# Mutating a minibinder against an Archelosauria CARD domain-containing protein

The target is a CARD domain-containing protein from Archelosauria.

Target sequence: MALTCQRQTILNCMTEGRLNHILDVLRSQQMLSRMDYETITSYPTVTGRARALLDTCLCLGERAAQVVVTVLSVTKCSPLGQGSHYSDCPTHPQVTVPST

Starting binder: NEVIRRLRRLYRRLKRRGVSAIQIFERLFRAFRRLRERAVRREFGPGGEHRRARRRLRRRLFRHFFYMLLEPAFAIANN

A model of the two together, with the target as the first chain:
Amino acid sequence: MALTCQRQTILNCMTEGRLNHILDVLRSQQMLSRMDYETITSYPTVTGRARALLDTCLCLGERAAQVVVTVLSVTKCSPLGQGSHYSDCPTHPQVTVPST
Amino acid sequence: NEVIRRLRRLYRRLKRRGVSAIQIFERLFRAFRRLRERAVRREFGPGGEHRRARRRLRRRLFRHFFYMLLEPAFAIANN
């Protein structure tokens, strides 16, 4: 399988929320320079920003790559920019207490 | 690519065992570093010669490894 197909599949899974979360985590760990951040966020589309993020991670190395894969594996999403949410309504009277 | 094939097998094994994602990635990155250096040594021998070629091979292996880890569709389709 060509790397281009893998890359495109990954880009299709990247939502704006996941992208921003990854950027926030990388910034909080001081892995992302101001210039890299501005370069990534300069693109007008989510796909463009995601592409720039992946390329930047390859340049930054293993620590940044591990952050990205960990965030993506913890936060699952549908491939086409998730159109549905669980809307749990907490007004129902009984959620089972953790006594069992 | 032998390095990537071995890492893919390790990933599948750990996934089947229910190992946490954090621990899977820690073990995969540790194994990657070991296998990467073995591959570099096999190709160029011990020592410091061919520094640019060694760096280029290390970067190529890392790119393949990173994309292997980012294959959600491939990881889903191949159990």

All structures and binding effects here come from computation, not measurement.

## F62E/Y67S/E71R

These mutations fall in the binder's third helix. F62 rests on target L58, G61, E62 and A65. Y67 touches target L3 and hydrogen-bonds to R7, while E71 hydrogen-bonds to target Q6.

With F62E/Y67S/E71R installed, the binder is predicted to be far inferior, and no reliable pose emerges. Losing both rings probably removes useful packing, and the new glutamate could repel target E62.

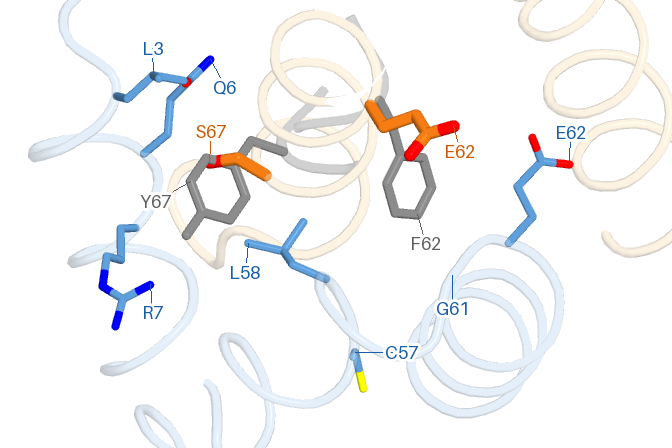
F62E and Y67S on the earlier pose near target L3, R7, L58 and E62, with old side chains gray, new ones orange and target residues blue. In every panel, a dashed line is a polar contact in that particular model; a bond that most other predictions lack is treated as absent in the text.

## F25V/R36K

In the binder's second helix, F25 lies across target V69, T70 and S73, and R36 forms a salt bridge with target E62.

The predicted effect on binding is roughly neutral, so the starting design stays. V25 reaches only V69, while K36 keeps the salt bridge. A ring at 25 seems dispensable, and lysine supplies the same charge as arginine.

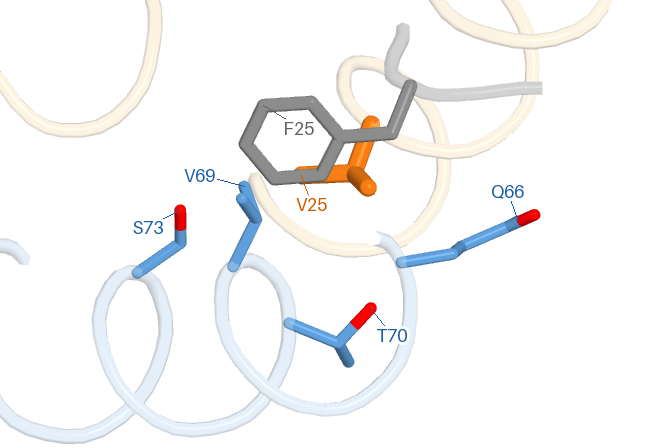
F25V beside target Q66, V69, T70 and S73.

## A21E/F29Y

Also in the second helix, A21 grazes target S73, and F29 sits against target E62, A65 and Q66.

Computed against the starting design, the outcome is strongly negative, with no dependable pose. Tyrosine's hydroxyl may fit poorly in a snug site, though the added charge and bulk at 21 could also be responsible.

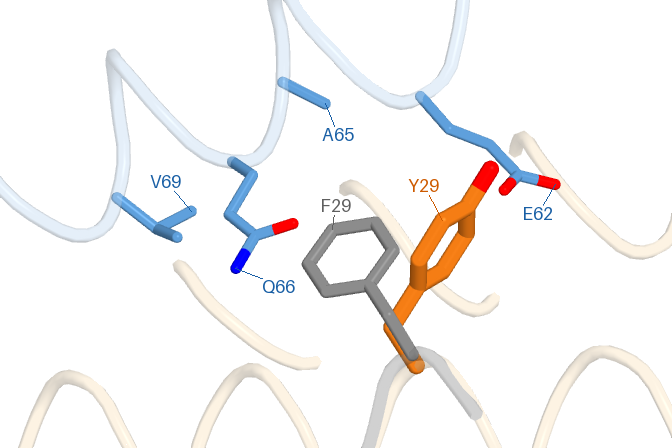
F29Y on the earlier pose, with target E62, A65, Q66 and V69.

## A21M/F29Y

This design pairs the same tyrosine, over target E62, A65 and Q66, with methionine in place of the alanine near target S73.

Given A21M/F29Y, the model expects greatly diminished binding and again cannot place the binder with confidence. The shared F29Y is a suspect, but both designs also enlarge position 21.

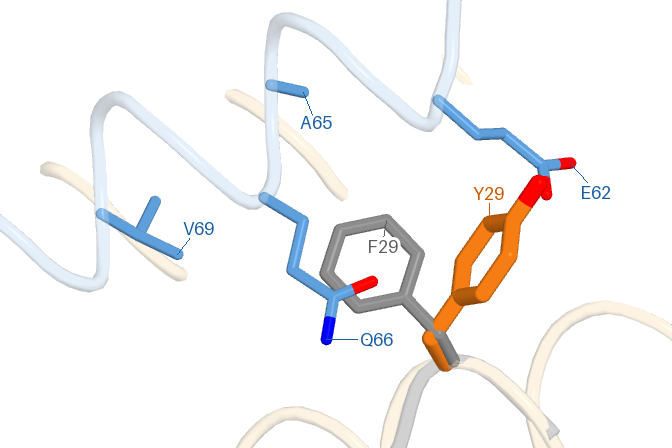
F29Y laid onto the earlier pose near target E62, A65 and Q66.

## F32V/F62L/Y67F

Binder F32 only brushes target E62. F62 covers the target patch from L58 to A65, and Y67 hydrogen-bonds to target R7.

Predicted binding drops sharply, and the pose is uncertain. All the replacements are hydrophobic, so greasiness alone appears insufficient. The flat ring at 62 or the hydroxyl at 67 may matter.

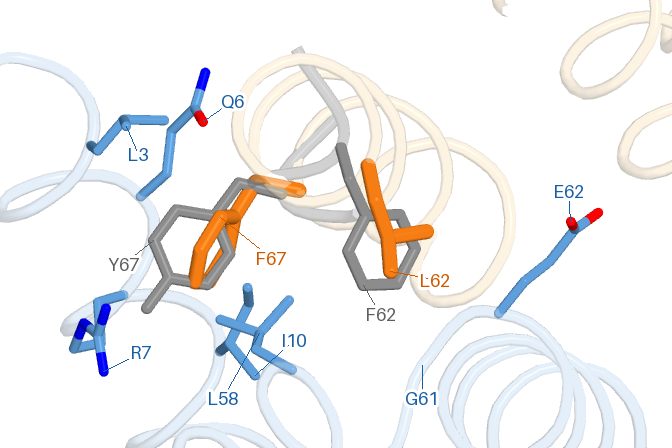
Y67F and F62L with target L3, R7, L58 and E62.

## A21Y/R36K/A73N

Binder A21 lies at the edge of target S73, R36 pairs with target E62, and A73, in the third helix, has no consistent contact.

Following these mutations, the binder is expected to bind much less tightly. It docks differently, with Y21 on target T9 and I10, although K36 still finds E62. Since R36K was tolerated alongside F25V, the bulky tyrosine or the asparagine seems the likelier cause.

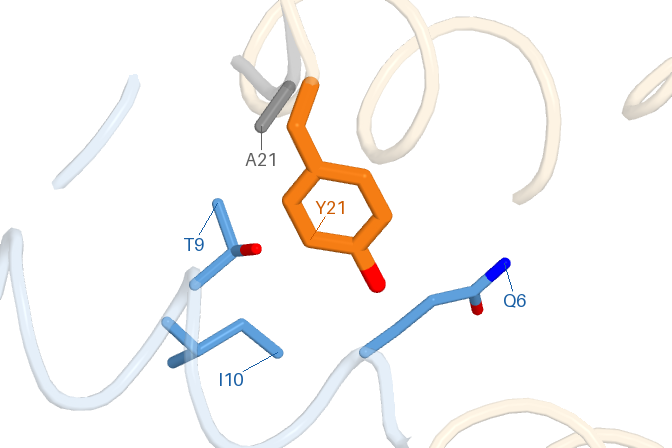
A21Y near target Q6, T9 and I10, with the old binder laid onto the new pose.

## F32I/F62Y/E71L

Binder F32 skims target E62, F62 lies over target G61 and its neighbors, and E71 hydrogen-bonds to target Q6.

This combination is predicted to make a far poorer binder, with no convincing pose. Leucine cannot keep the bond to Q6, and a hydroxyl at 62 may be awkward to accommodate, but neither effect is isolated.

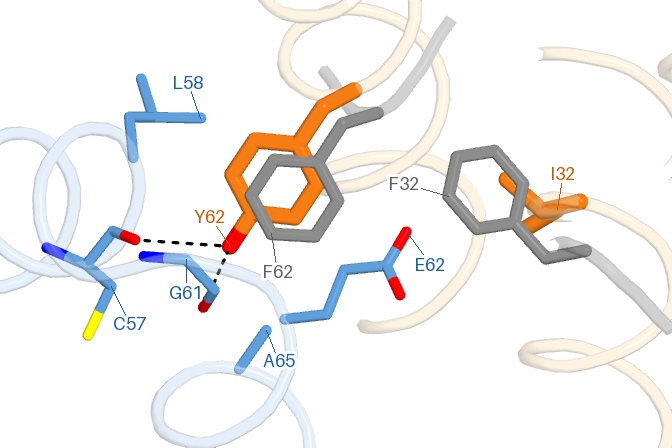
F62Y and F32I with target C57, L58, G61, E62 and A65.

## E26S/F29T/L70Q

In the second helix, E26 barely reaches target Q66, which F29 contacts along with E62 and A65. In the third, L70 nestles against target I10 and V69.

The modelled effect is severely detrimental, and the pose is unresolved. Threonine gives up the ring's broad surface, and glutamine brings a polar amide to hydrophobic partners. Either could plausibly weaken the interface.

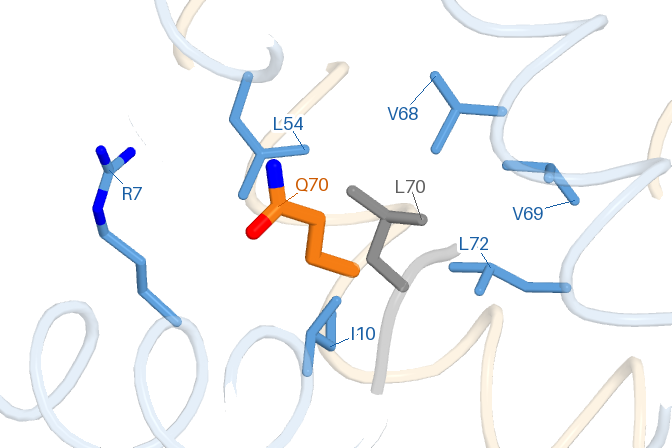
L70Q among target I10, L54, V68, V69 and L72.

## E26L/F62E/L70K

Binder E26 is peripheral, near target Q66. F62 covers target L58 through A65, and L70 meets target I10 and V69.

Against the starting design, the computed outcome is heavily negative, without a trustworthy pose. Charges now replace hydrophobic side chains at both 62 and 70, where shedding their water would probably be costly.

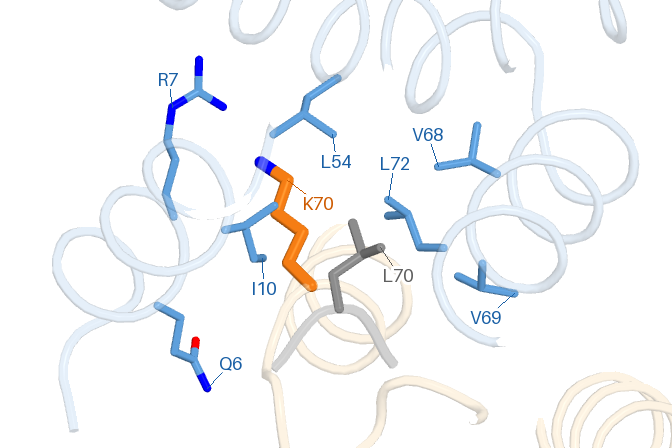
L70K on the earlier pose, with target R7, I10, V69 and L72.

## R36K/F74L

Binder R36 makes the salt bridge to target E62. F74, late in the third helix, holds no steady contact.

Given R36K/F74L, the model expects improved binding, and this becomes the best design so far. The pose shifts, K36 keeps the bridge, and L74 settles onto target I10, M14 and L72. Binder F29 gains target V69, while Y67 gains Q6 and I10. Leucine may fit a hydrophobic patch that the rigid ring could not, although F74L is not tested alone.

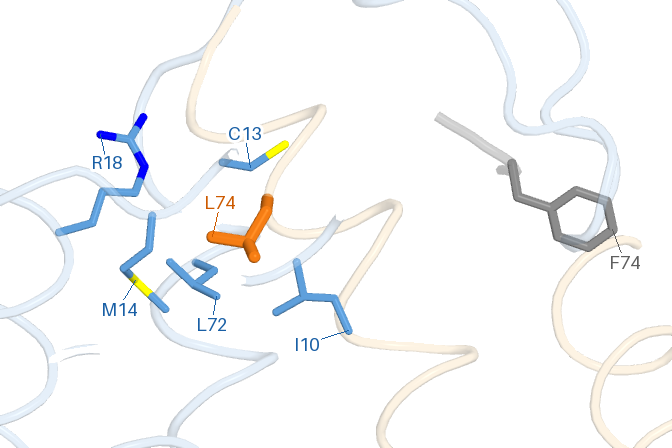
F74L with target I10, C13, M14, R18 and L72, the old binder laid onto the new pose.

## R8Y/I76Y

Building on R36K/F74L, this design changes R8, a first-helix residue with no lasting target contact, and I76, which grazes target K76 from the third helix.

Predicted binding falls steeply. The binder adopts another pose, with Y8 on target M1 and Y76 lacking a steady partner. The old contacts do little to explain so large a loss.

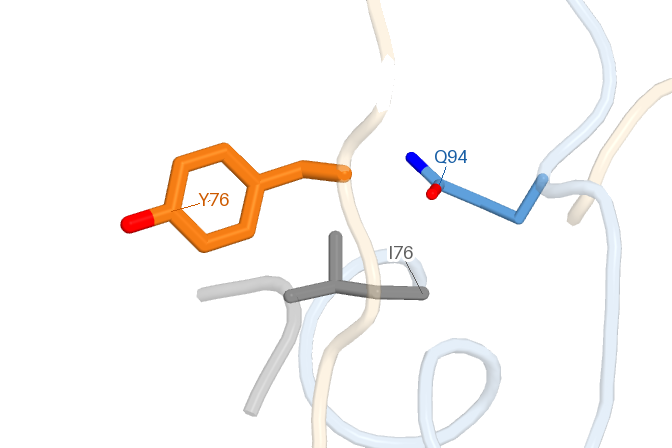
I76Y and target Q94, with the old binder laid onto the new pose.

## S20N/L69F

Binder S20 sits in a loop without a regular target partner, while L69, in the third helix, leans on target V69.

Following S20N/L69F, the binder should hold the target much less tightly, by prediction. It docks differently, with F69 merely brushing target Q6 and R7 and N20 still unengaged. The ring may be too large for the space beside V69.

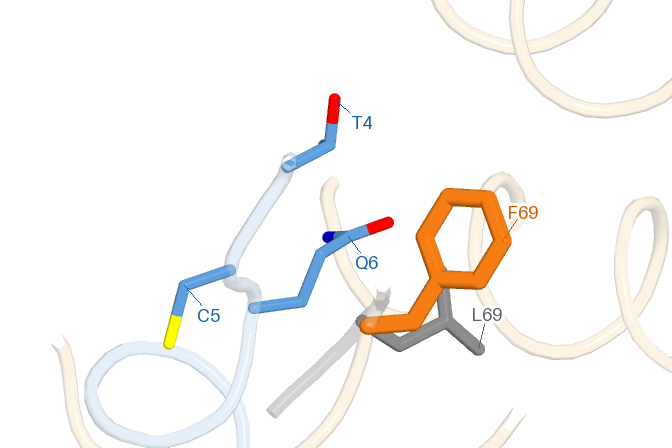
L69F near target T4, C5 and Q6, with the old binder laid onto the new pose.

## F62G/R63S/I76Y

Binder F62 covers target L58, G61, E62 and A65, its neighbor R63 lies on target L3 and L58, and I76 skims target K76.

With these installed, the binder is predicted to be much weaker, and its placement is uncertain. Glycine and serine would leave L58 less covered, and glycine can also loosen a helix.

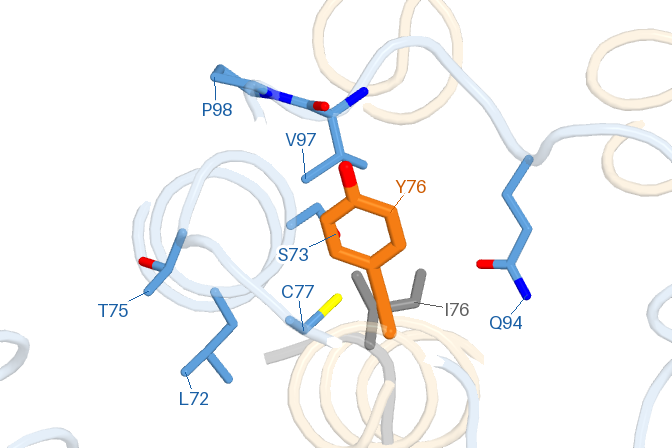
I76Y on the earlier pose, with target L72, S73, T75 and C77.

## R12Y/F29H/A77M

Binder R12, in the first helix, has no stable contact. F29 spans target E62, A65, Q66 and V69. A77, in the third helix, touches target R18 and hydrogen-bonds to it through backbone.

The computed effect is strongly unfavorable. In a shifted pose, H29 hydrogen-bonds to E62 but leaves its other partners. M77 meets target R18, L72 and K76 without the backbone bond, and Y12 stays unengaged. The new polar contact may not repay the lost packing.

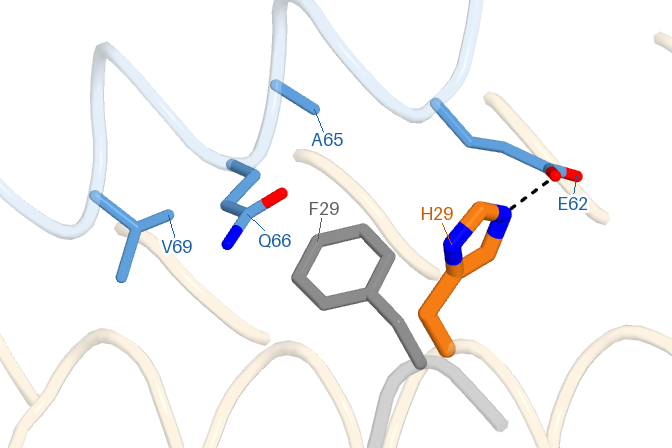
F29H with target E62, A65, Q66 and V69.

## F25V/L69A/A75E

Binder F25 rests on target V69, T70 and S73, and L69 also touches target V69. A75, in the third helix, has no steady partner.

Computed against the best design so far, the outcome is positive, and these mutations are carried forward. V25 keeps V69 and T70, A69 keeps V69, and E75 remains unengaged. As the pose shifts, binder A21 settles on target S73, and L74 trades target M14 for R18. Smaller side chains around V69 may let the helices seat better, though no single mutation can take the credit.

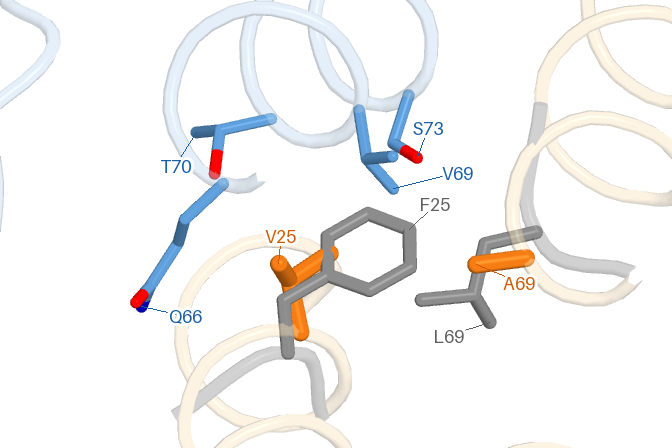
F25V and L69A with target V69, T70 and S73, the old binder laid onto the new pose.

## F62L/H64I/E71N

In the updated binder, F62 still covers target L58, G61, E62 and A65. H64 touches target L3, and E71 hydrogen-bonds to target Q6.

Given these mutations, the model expects greatly reduced binding. The pose shifts: L62 keeps only G61 and E62, I64 loses L3, and N71 barely reaches Q6. The replacements seem unable to span the same surfaces.

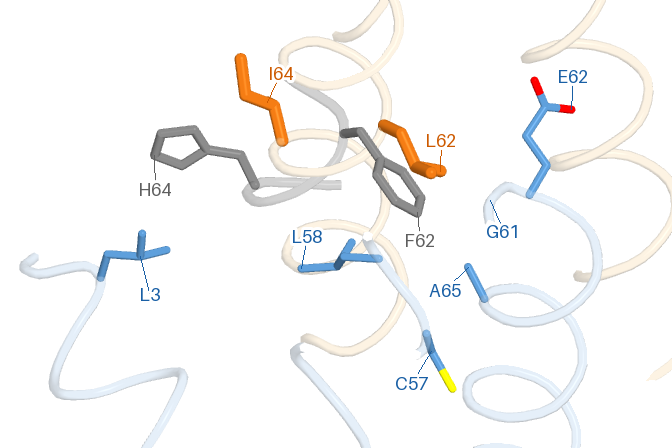
F62L and H64I with target L3, L58, G61, E62 and A65.

## A21N/M68R

Binder A21 now sits against target S73, while M68, in the third helix, grazes target Q6.

Predicted binding goes down a long way. N21 hydrogen-bonds to the backbone of S73 and R68 packs against Q6, but binder V25, E71 and L74 lose their packing on target T70, Q6 and R18, respectively. Larger side chains at the rim may hold the binder slightly away.

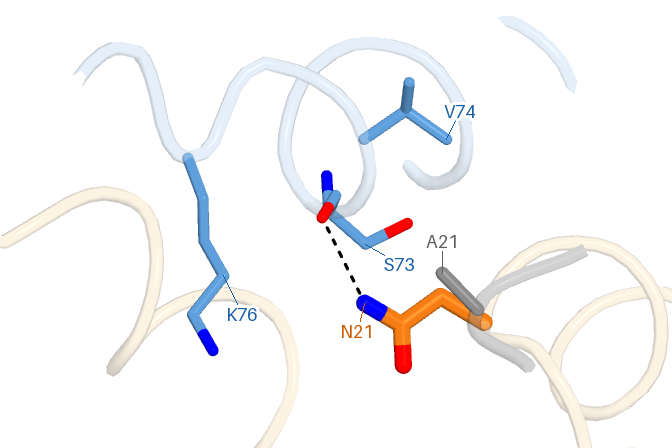
A21N beside target S73, V74 and K76.

## F62Y/F66L

A helical turn from binder F62 and its L58-to-A65 patch, F66 fills a largely hydrophobic target surface formed by L54, C57, L58, A65, V68 and V69.

Following F62Y/F66L, the binder is expected to bind far less tightly. Y62 keeps the old contacts and adds hydrogen bonds to the backbone of target C57 and G61, but L66 touches only L58. Underfilling that site is the likelier cause, although F62Y is never tested alone.

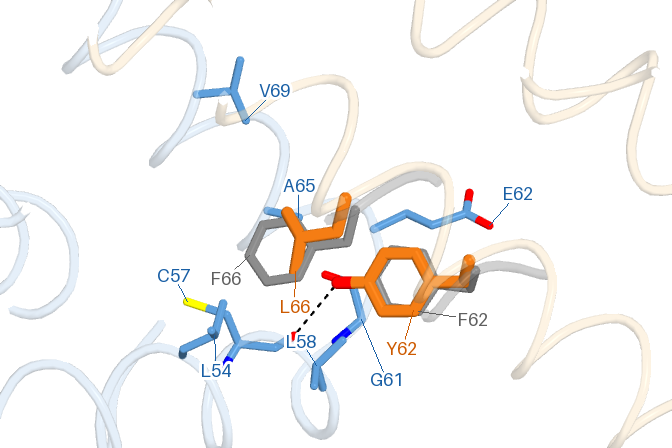
F62Y and F66L with target L54, C57, L58, G61, A65 and V69.

## R33K/Y67R/L74M

Binder R33, in the second helix, brushes target E62. Y67 contacts target L3, Q6, R7, I10 and L58, with a hydrogen bond to R7. L74 lies on target I10, C13, R18 and L72.

With these installed, the binder is predicted to be far inferior. The pose shifts, K33 hydrogen-bonds to target Q66, R67 has no steady contact, and M74 moves to target L54. Arginine probably makes a poor substitute for a ring beside the positively charged R7.

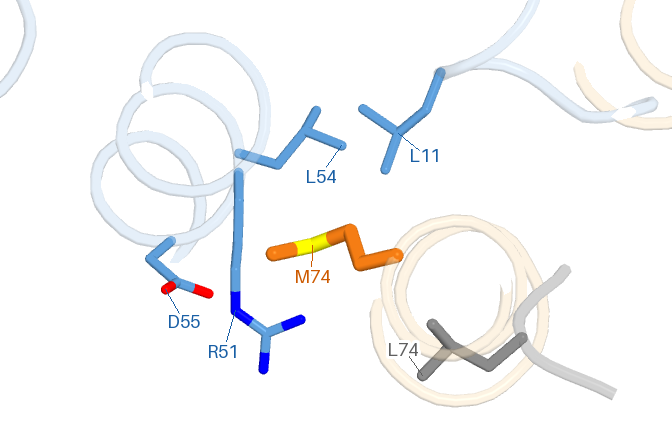
L74M near target L11, R51, L54 and D55, with the old binder laid onto the new pose.

## The best design overall

The best design carries F25V/R36K/L69A/F74L/A75E. It is predicted to bind far better than the starting design, with a confidently modelled interface.

Final binder: NEVIRRLRRLYRRLKRRGVSAIQIVERLFRAFRRLKERAVRREFGPGGEHRRARRRLRRRLFRHFFYMALEPALEIANN

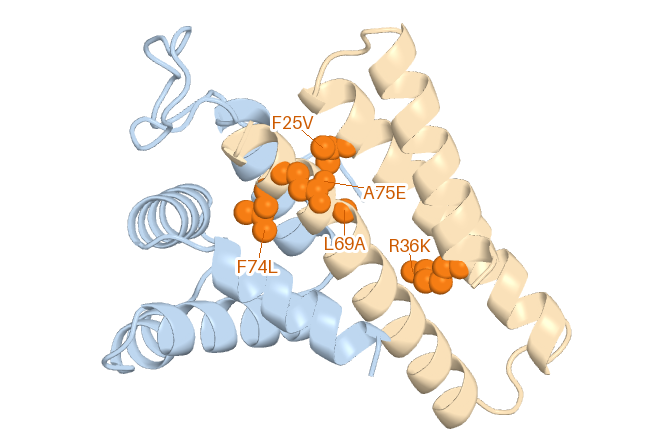
The final complex, with the target pale blue, the binder pale orange and side chains that differ from the start as orange spheres.

## What this target wants

The predictions favor a hydrophobic center built from the binder's second and third helices. Phenylalanines at 29, 62 and 66 cover the target surface around L58, A65 and V69. Tyrosine at 67 both packs and hydrogen-bonds to target R7, and leucines at 70 and 74 meet target I10. At the edges, the favored design has a positive side chain at 36 for target E62, glutamate at 71 for target Q6, and small residues at 21, 25 and 69 near target V69 and S73.

The predictions argue against shrinking the central rings, putting polar or charged groups in place of the central hydrophobic residues, adding bulk at 21 or 69, and trading broad packing for an extra hydrogen bond. Because every design changes several residues at once, these preferences are inferred from combinations.